Nanobody variants against a Shewanella TraR/DksA family transcriptional regulator

Target sequence: MNQQDTRARLSQIEQQLREDLAVELLEHQFNDEQLSCIQKMDLSNLIDYMSEIKHAGSCLFEKLMRLDAAYCQLELGLYGLCSDCESDIEPQRLSADPTEQRCHICAIRYKNEHRHELRLNH

Starting nanobody (numbered sequentially, like the target): QVQLQESGGGLVQPGGSLRLSCAASGRDIKYAMLSWVRQAPGEGREWVSSILVPFDSIYYADSVKGRFTIARDNVKNTLYLLMDSLKSDDTAVYYCARPGSSGSGTSWGQGTQVTVSS

The predicted pose of the binder on its target:
Amino acid sequence: MNQQDTRARLSQIEQQLREDLAVELLEHQFNDEQLSCIQKMDLSNLIDYMSEIKHAGSCLFEKLMRLDAAYCQLELGLYGLCSDCESDIEPQRLSADPTEQRCHICAIRYKNEHRHELRLNH
Amino acid sequence: QVQLQESGGGLVQPGGSLRLSCAASGRDIKYAMLSWVRQAPGEGREWVSSILVPFDSIYYADSVKGRFTIARDNVKNTLYLLMDSLKSDDTAVYYCARPGSSGSGTSWGQGTQVTVSS
Repeated sequence: MNQQDTRARLSQIEQQLREDLAVELLEHQFNDEQLSCIQKMDLSNLIDYMSEIKHAGSCLFEKLMRLDAAYCQLELGLYGLCSDCESDIEPQRLSADPTEQRCHICAIRYKNEHRHELRLNH
Repeated sequence: QVQLQESGGGLVQPGGSLRLSCAASGRDIKYAMLSWVRQAPGEGREWVSSILVPFDSIYYADSVKGRFTIARDNVKNTLYLLMDSLKSDDTAVYYCARPGSSGSGTSWGQGTQVTVSS
């Protein structure tokens, strides 16, 4: 998969995540003007903002962080490398989730080493 | 908005060591993507190392792999670069950076000078 195809997939994920964020923030009584400002933030500033308003424990926040990491990896020429062992992440893992950061073996090792924390945080 | 301030640079002999610090204020760096970037005289900026969330993935440029170590202290809200086995090629101004998404809007510190001379 070339960089242009990967960027297109990440852009589609970003659009969906920002739509999901808008729904979630409306449920927390944000008004339309606040939502408009939030949606204009670039992803890194958005992550900073969500951290400041203490939304950092959400599933959506983790997905946004993984997305930002994938964009950074593309810019650095590191996309598709496992963060732990630097081996190539399996193509089927990246096909299922282009924001994947770990190969299969390292993902299992991480889950086993952090079983308590992962179970509590979902 | 994050404010970054580097320190720890200086003059060192080849083979020496230095520890650079990047104090962050204005936000918690626990969730920040952070990088070290250097610029030698008359040259463009060269990426050195990054630490990416959420898994604290660590990456090094080939030119520094095995000699430099990036670390983060969330209690002190500080990013470090531990440099060992320094060479004259490592002479540069070192910057701490928070890259923006889409490659724009990067927040930079003011830089700290590292000079390796015999």

All structures and changes in binding described here come from computation, not experiment.

1. The starting nanobody is the first reference. Ser50→Glu replaces a CDR2 serine that only grazes target Leu76. Predicted affinity falls sharply, and no reliable pose is obtained. A charged group is probably costly to bury beside this leucine.

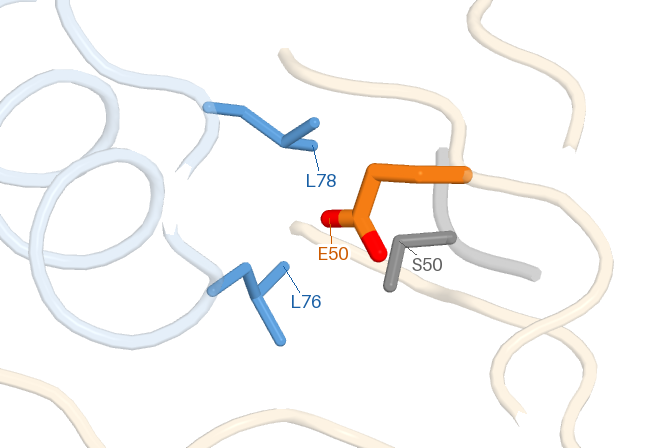
Ser50→Glu near target Leu76 and Leu78, with the old side chain gray, the new one orange and target residues blue. Dashes in these pictures mark polar contacts in a single prediction; the text follows the consensus of the predictions, so the two can differ.

2. Tyr31→Arg/Arg98→Tyr changes a CDR1 ring lying against target Ser51, Ala56, Phe61 and Met65, and a CDR3 arginine bonded to target Asp48 and the Ser44 backbone. The design is predicted to bind far more weakly and cannot be placed confidently. Lost nonpolar packing, the lost salt bridge or both may be responsible.

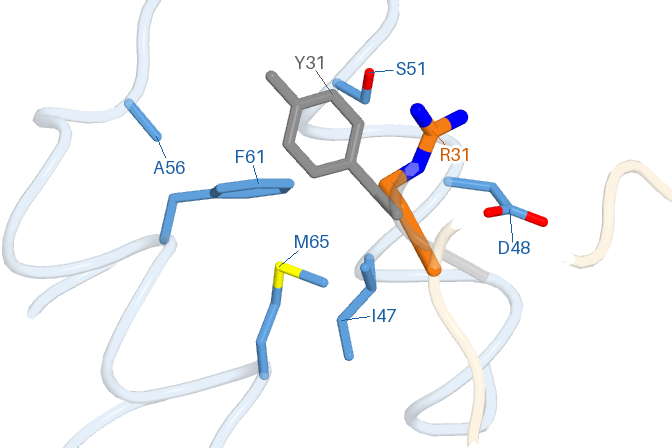
Tyr31→Arg among target Ser51, Ala56, Phe61 and Met65.

3. Arg27→Phe/Leu52→Gln alters a CDR1 arginine paired with target Asp48 and a CDR2 leucine resting on target Gln73. Predicted affinity is lower, and the pose is uncertain. Phenylalanine cannot form a salt bridge, a plausible cause, although neither edit is tested alone.

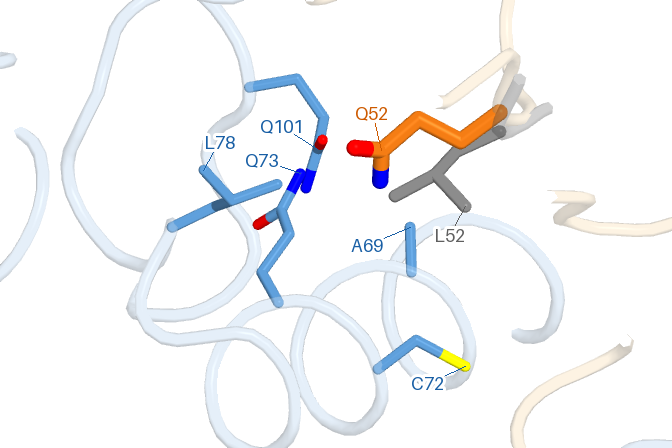
Leu52→Gln near target Gln73 and Gln101.

4. Tyr31→Leu/Tyr59→Thr/Arg98→Thr revisits the positions of design 2 and adds a CDR2 tyrosine that hydrogen-bonds to target Gln73 and contacts Leu78. The combination is predicted to destabilize the complex greatly. No dependable pose emerges, but the shorter side chains may fail to reach their former partners.

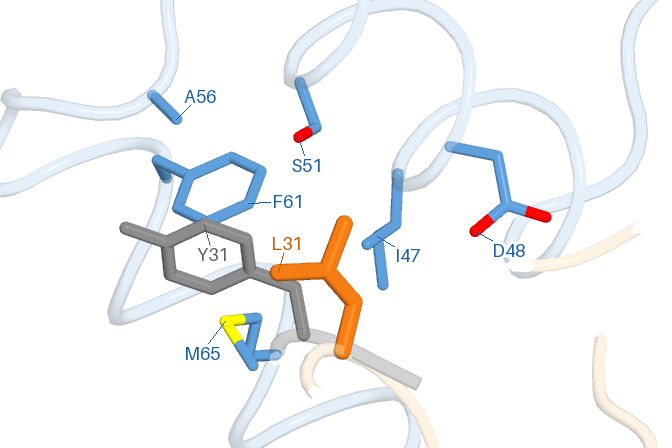
Tyr31→Leu beside target Ser51, Phe61 and Met65.

5. Phe55→Gly removes a CDR2 ring that lies on target Gln101 and Arg102. Predicted affinity is essentially unchanged, and the reference stays. The Gly55 backbone hydrogen-bonds to target Arg102, and binder Tyr59 gains contacts with target Leu81 and Ser83, perhaps offsetting the lost packing.

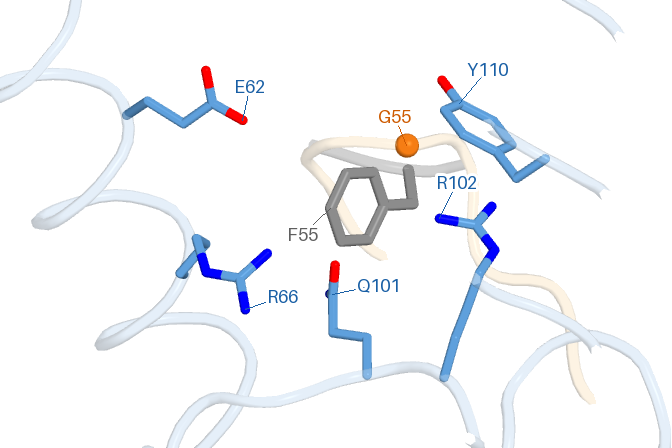
Phe55→Gly near target Gln101 and Arg102.

6. Ser104→Lys changes a CDR3 residue in marginal contact with target Asp42. The design is predicted to bind about as tightly as the reference and is not kept. Lysine also just brushes Asp42, apparently leaving the opposite charges unpaired.

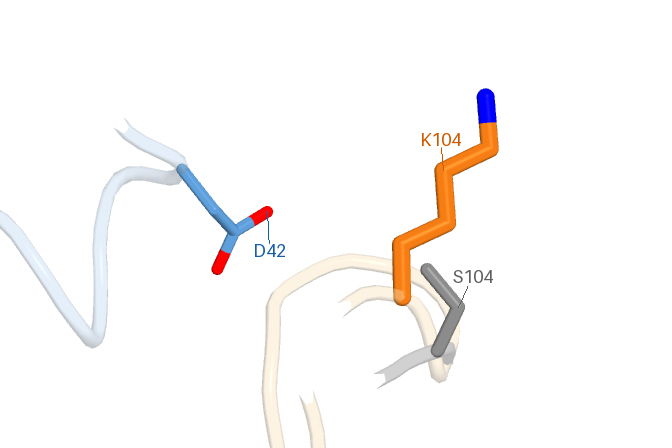
Ser104→Lys beside target Asp42.

7. Ser50→Thr/Ser101→Pro edits the serine near target Leu76 and a CDR3 serine hydrogen-bonded to target Ser44 and Asp68. Predicted affinity falls, and the binding geometry is unresolved. Proline has neither a hydroxyl nor a backbone NH, so lost hydrogen bonds are a likely cost, though Thr50 may contribute.

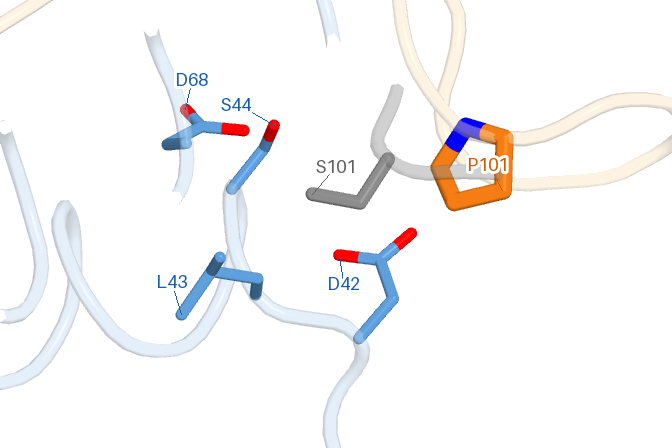
Ser101→Pro, overlaid on the reference pose, near target Ser44 and Asp68.

8. Arg27→Lys/Leu52→Lys/Ser57→Lys replaces residues contacting target Asp48, Gln73 and Ser83, respectively. Predicted affinity is much lower, with no trustworthy pose. Two long, charged side chains may be hard to accommodate in CDR2, and lysine may imitate Arg27 poorly.

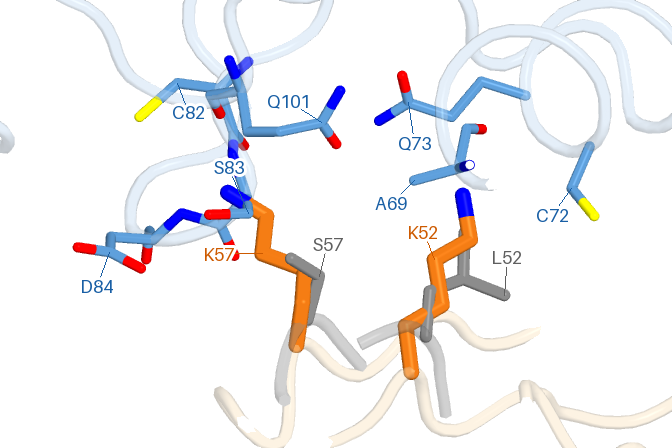
Leu52→Lys/Ser57→Lys, overlaid on the reference pose, near target Gln73 and Ser83.

9. Val53→Phe/Pro54→Asp changes two CDR2 residues lying against target Met65, with the proline also touching target Arg66. Predicted affinity holds level, leaving the reference in place. Phe53 keeps the Met65 contact, Asp54 only skims target Tyr110, and binder Phe55 leaves target Gln101 and Arg102. This stretch appears to tolerate rearrangement.

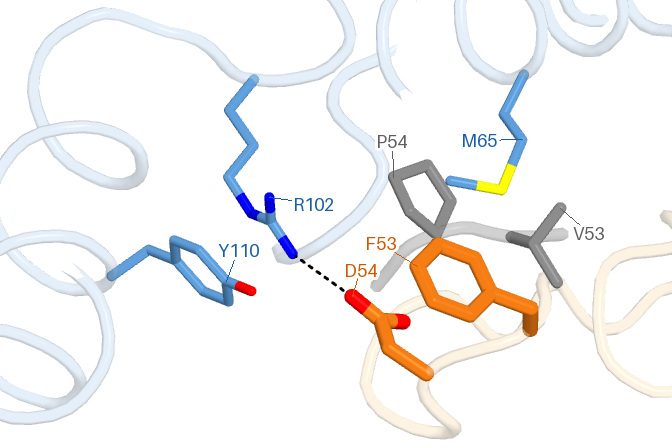
Val53→Phe/Pro54→Asp near target Met65, Arg102 and Tyr110, with the reference overlaid on the new pose.

10. Ser50→Ile/Pro54→Glu replaces the serine bordering target Leu76 and the proline on target Met65 and Arg66. Little change in affinity is predicted, and neither edit is retained. Ile50 settles against Leu76, while Glu54 touches Met65 but approaches the like-charged target Glu62. Better packing and charge repulsion may cancel.

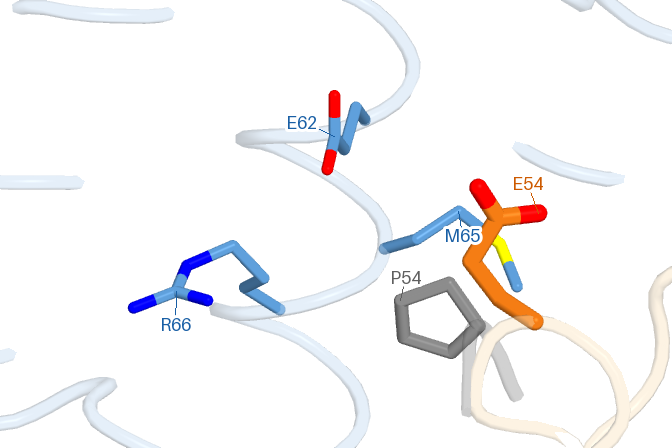
Pro54→Glu near target Glu62, Met65 and Arg66.

11. Gly100→Ala adds a methyl group to a CDR3 residue that scarcely contacts target Ser44. Predicted affinity rises, and this design becomes the reference. Ala100 only grazes target Cys72 and Glu75, so its contacts do not explain the gain. Alanine may instead restrict the loop to conformations suited to binding.

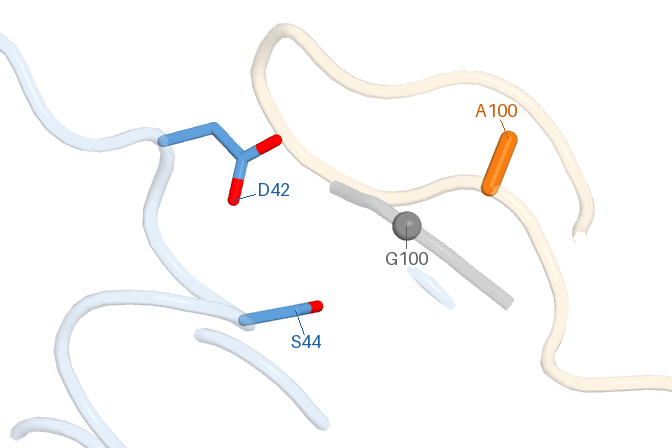
Gly100→Ala near target Asp42 and Ser44.

12. Asp28→Asn/Leu52→Gln/Phe55→Asp changes a CDR1 residue at the edge of target Asp48, the leucine on target Gln73, and the ring on target Arg66, Gln101 and Arg102. Together the edits are predicted to stabilize the complex, and all are carried forward. Gln52 hydrogen-bonds to Gln73 and Gln101, while Asp55 forms salt bridges with both arginines and a hydrogen bond to target Tyr110. Asn28 remains peripheral, and binder Arg98 switches its salt bridge from target Asp48 to Asp68. Better polar complementarity probably helps, though no single edit can be credited.

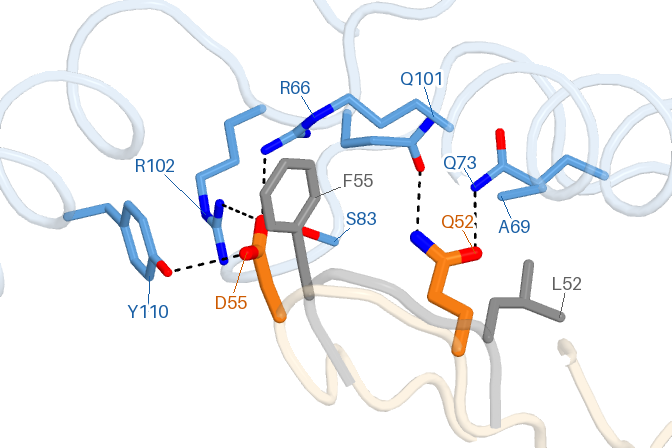
Leu52→Gln/Phe55→Asp among target Arg66, Gln73, Gln101, Arg102 and Tyr110.

13. Asp55→Gly/Pro99→Leu/Ala100→Ser replaces that arginine-bound aspartate, a CDR3 proline on target Cys72, Glu75 and Leu76, and the alanine now resting on target Glu75. Predicted affinity falls steeply. Gly55 hardly reaches target Arg102, Leu99 retains only Leu76, and Ser100 hydrogen-bonds to target Asp42. Binder Arg27 also loses its bonds to target Asn45 and Asp48. Fewer salt bridges and looser CDR3 packing may share the blame.

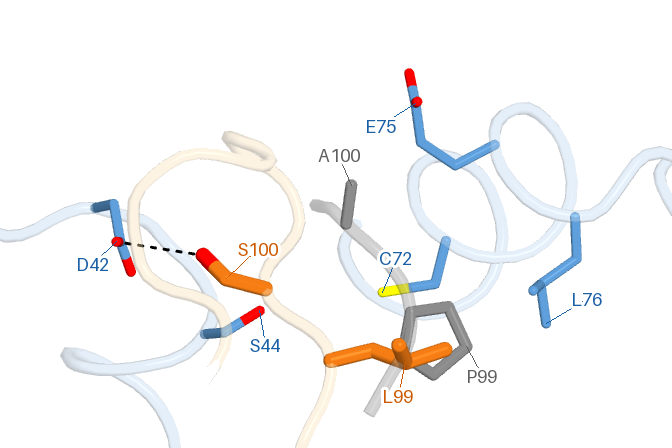
Pro99→Leu/Ala100→Ser near target Asp42, Cys72, Glu75 and Leu76.

14. Arg27→Lys/Tyr31→Trp/Ala100→Val alters the arginine bonded to target Asn45 and Asp48, the ring on target Ser51, Phe61 and Met65, and the alanine on target Glu75. This design is predicted to bind much more weakly. Trp31 additionally reaches target Ile47 and Ala56, but Lys27 makes neither of arginine's bonds and Val100 largely withdraws from Glu75. Broader aromatic contact seems not to offset these losses, and the added bulk may itself displace the loops.

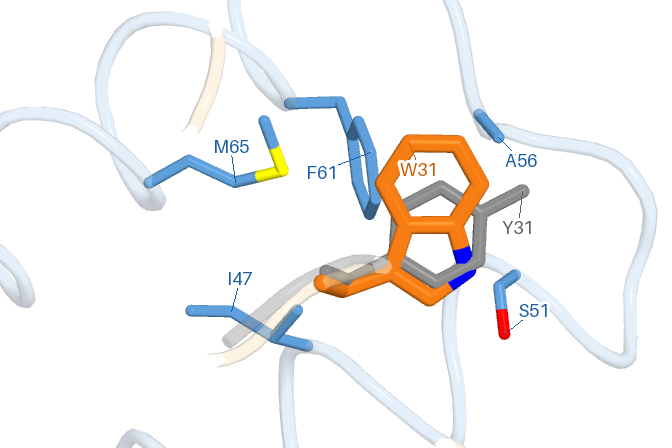
Tyr31→Trp among target Ile47, Ser51, Ala56, Phe61 and Met65.

15. Ile58→Arg/Tyr59→Met edits a CDR2 isoleucine that brushes target Ser83 and the tyrosine that lies on Ser83 and hydrogen-bonds to target Gln73. Predicted affinity is far higher, making this the new reference. Met59 lies against target Ser83 and Glu86, which Arg58 only skirts. Binder Gln52 trades its hydrogen bonds for one to Ser83, and the binder's Val53 backbone bonds to target Gln101. Flexible methionine may let CDR2 reseat, and arginine may favor the acidic surroundings, but their contributions are not separated.

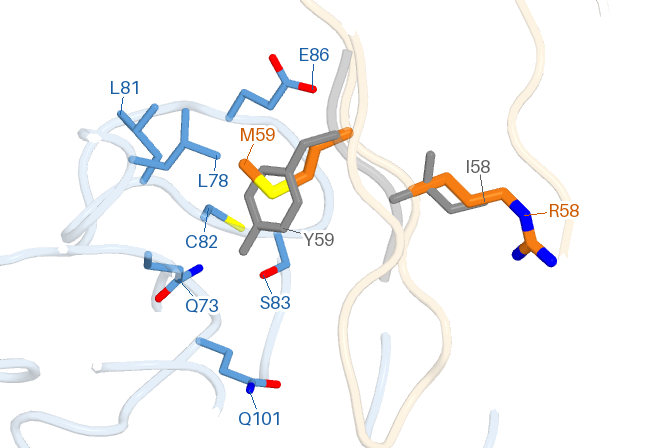
Ile58→Arg/Tyr59→Met near target Gln73, Ser83 and Glu86.

16. Asp55→Val/Met59→Leu/Ala100→Thr replaces the aspartate bonded to target Arg102 and Tyr110, the methionine on target Ser83 and Glu86, and the alanine on target Glu75. The set is predicted to destabilize the complex severely. Val55 contacts target Ser83, Gln101 and Arg102 without charge pairing, Leu59 keeps only Glu86, and Thr100 leaves Glu75. Binder Arg27 again loses its polar bonds. The cost is probably spread over several loops.

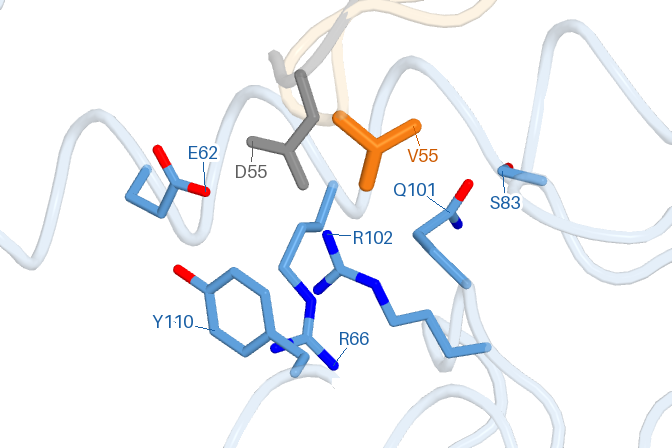
Asp55→Val near target Ser83, Gln101, Arg102 and Tyr110.

Design 15 is the best overall and is predicted to bind far more tightly than the starting nanobody, with a confidently modelled interface. It carries Asp28→Asn/Leu52→Gln/Phe55→Asp/Ile58→Arg/Tyr59→Met/Gly100→Ala.

Final sequence: QVQLQESGGGLVQPGGSLRLSCAASGRNIKYAMLSWVRQAPGEGREWVSSIQVPDDSRMYADSVKGRFTIARDNVKNTLYLLMDSLKSDDTAVYYCARPASSGSGTSWGQGTQVTVSS

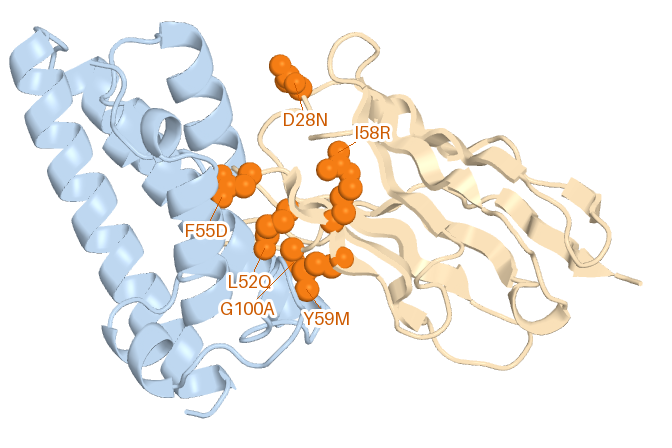
The final complex, with the target pale blue, the binder pale orange and side chains that differ from the start as orange spheres.

In CDR1, the predictions favor arginine at 27 for target Asn45 and Asp48, and tyrosine at 31 for the nonpolar patch around target Phe61 and Met65. In CDR2, they favor a neutral hydrogen-bonding side chain at 52 near target Ser83 and Gln101, a carboxylate at 55 for target Arg102 and Tyr110, and Arg58 with Met59 beside target Ser83 and Glu86. In CDR3, Arg98 and Ser101 supply polar partners for target Asp68, while compact Pro99 and Ala100 fit the target helix bearing Glu75. Apart from Ala100, these preferences are inferred from combined edits.

The predictions argue against glutamate at binder position 50, beside target Leu76. With less certainty about the individual edits, they also disfavor replacing binder Arg27, Tyr31 or Arg98, and placing lysines at 52 and 57, a branched side chain at 100 or proline at 101. Binder positions 53, 54 and 104 appear to tolerate the substitutions tried.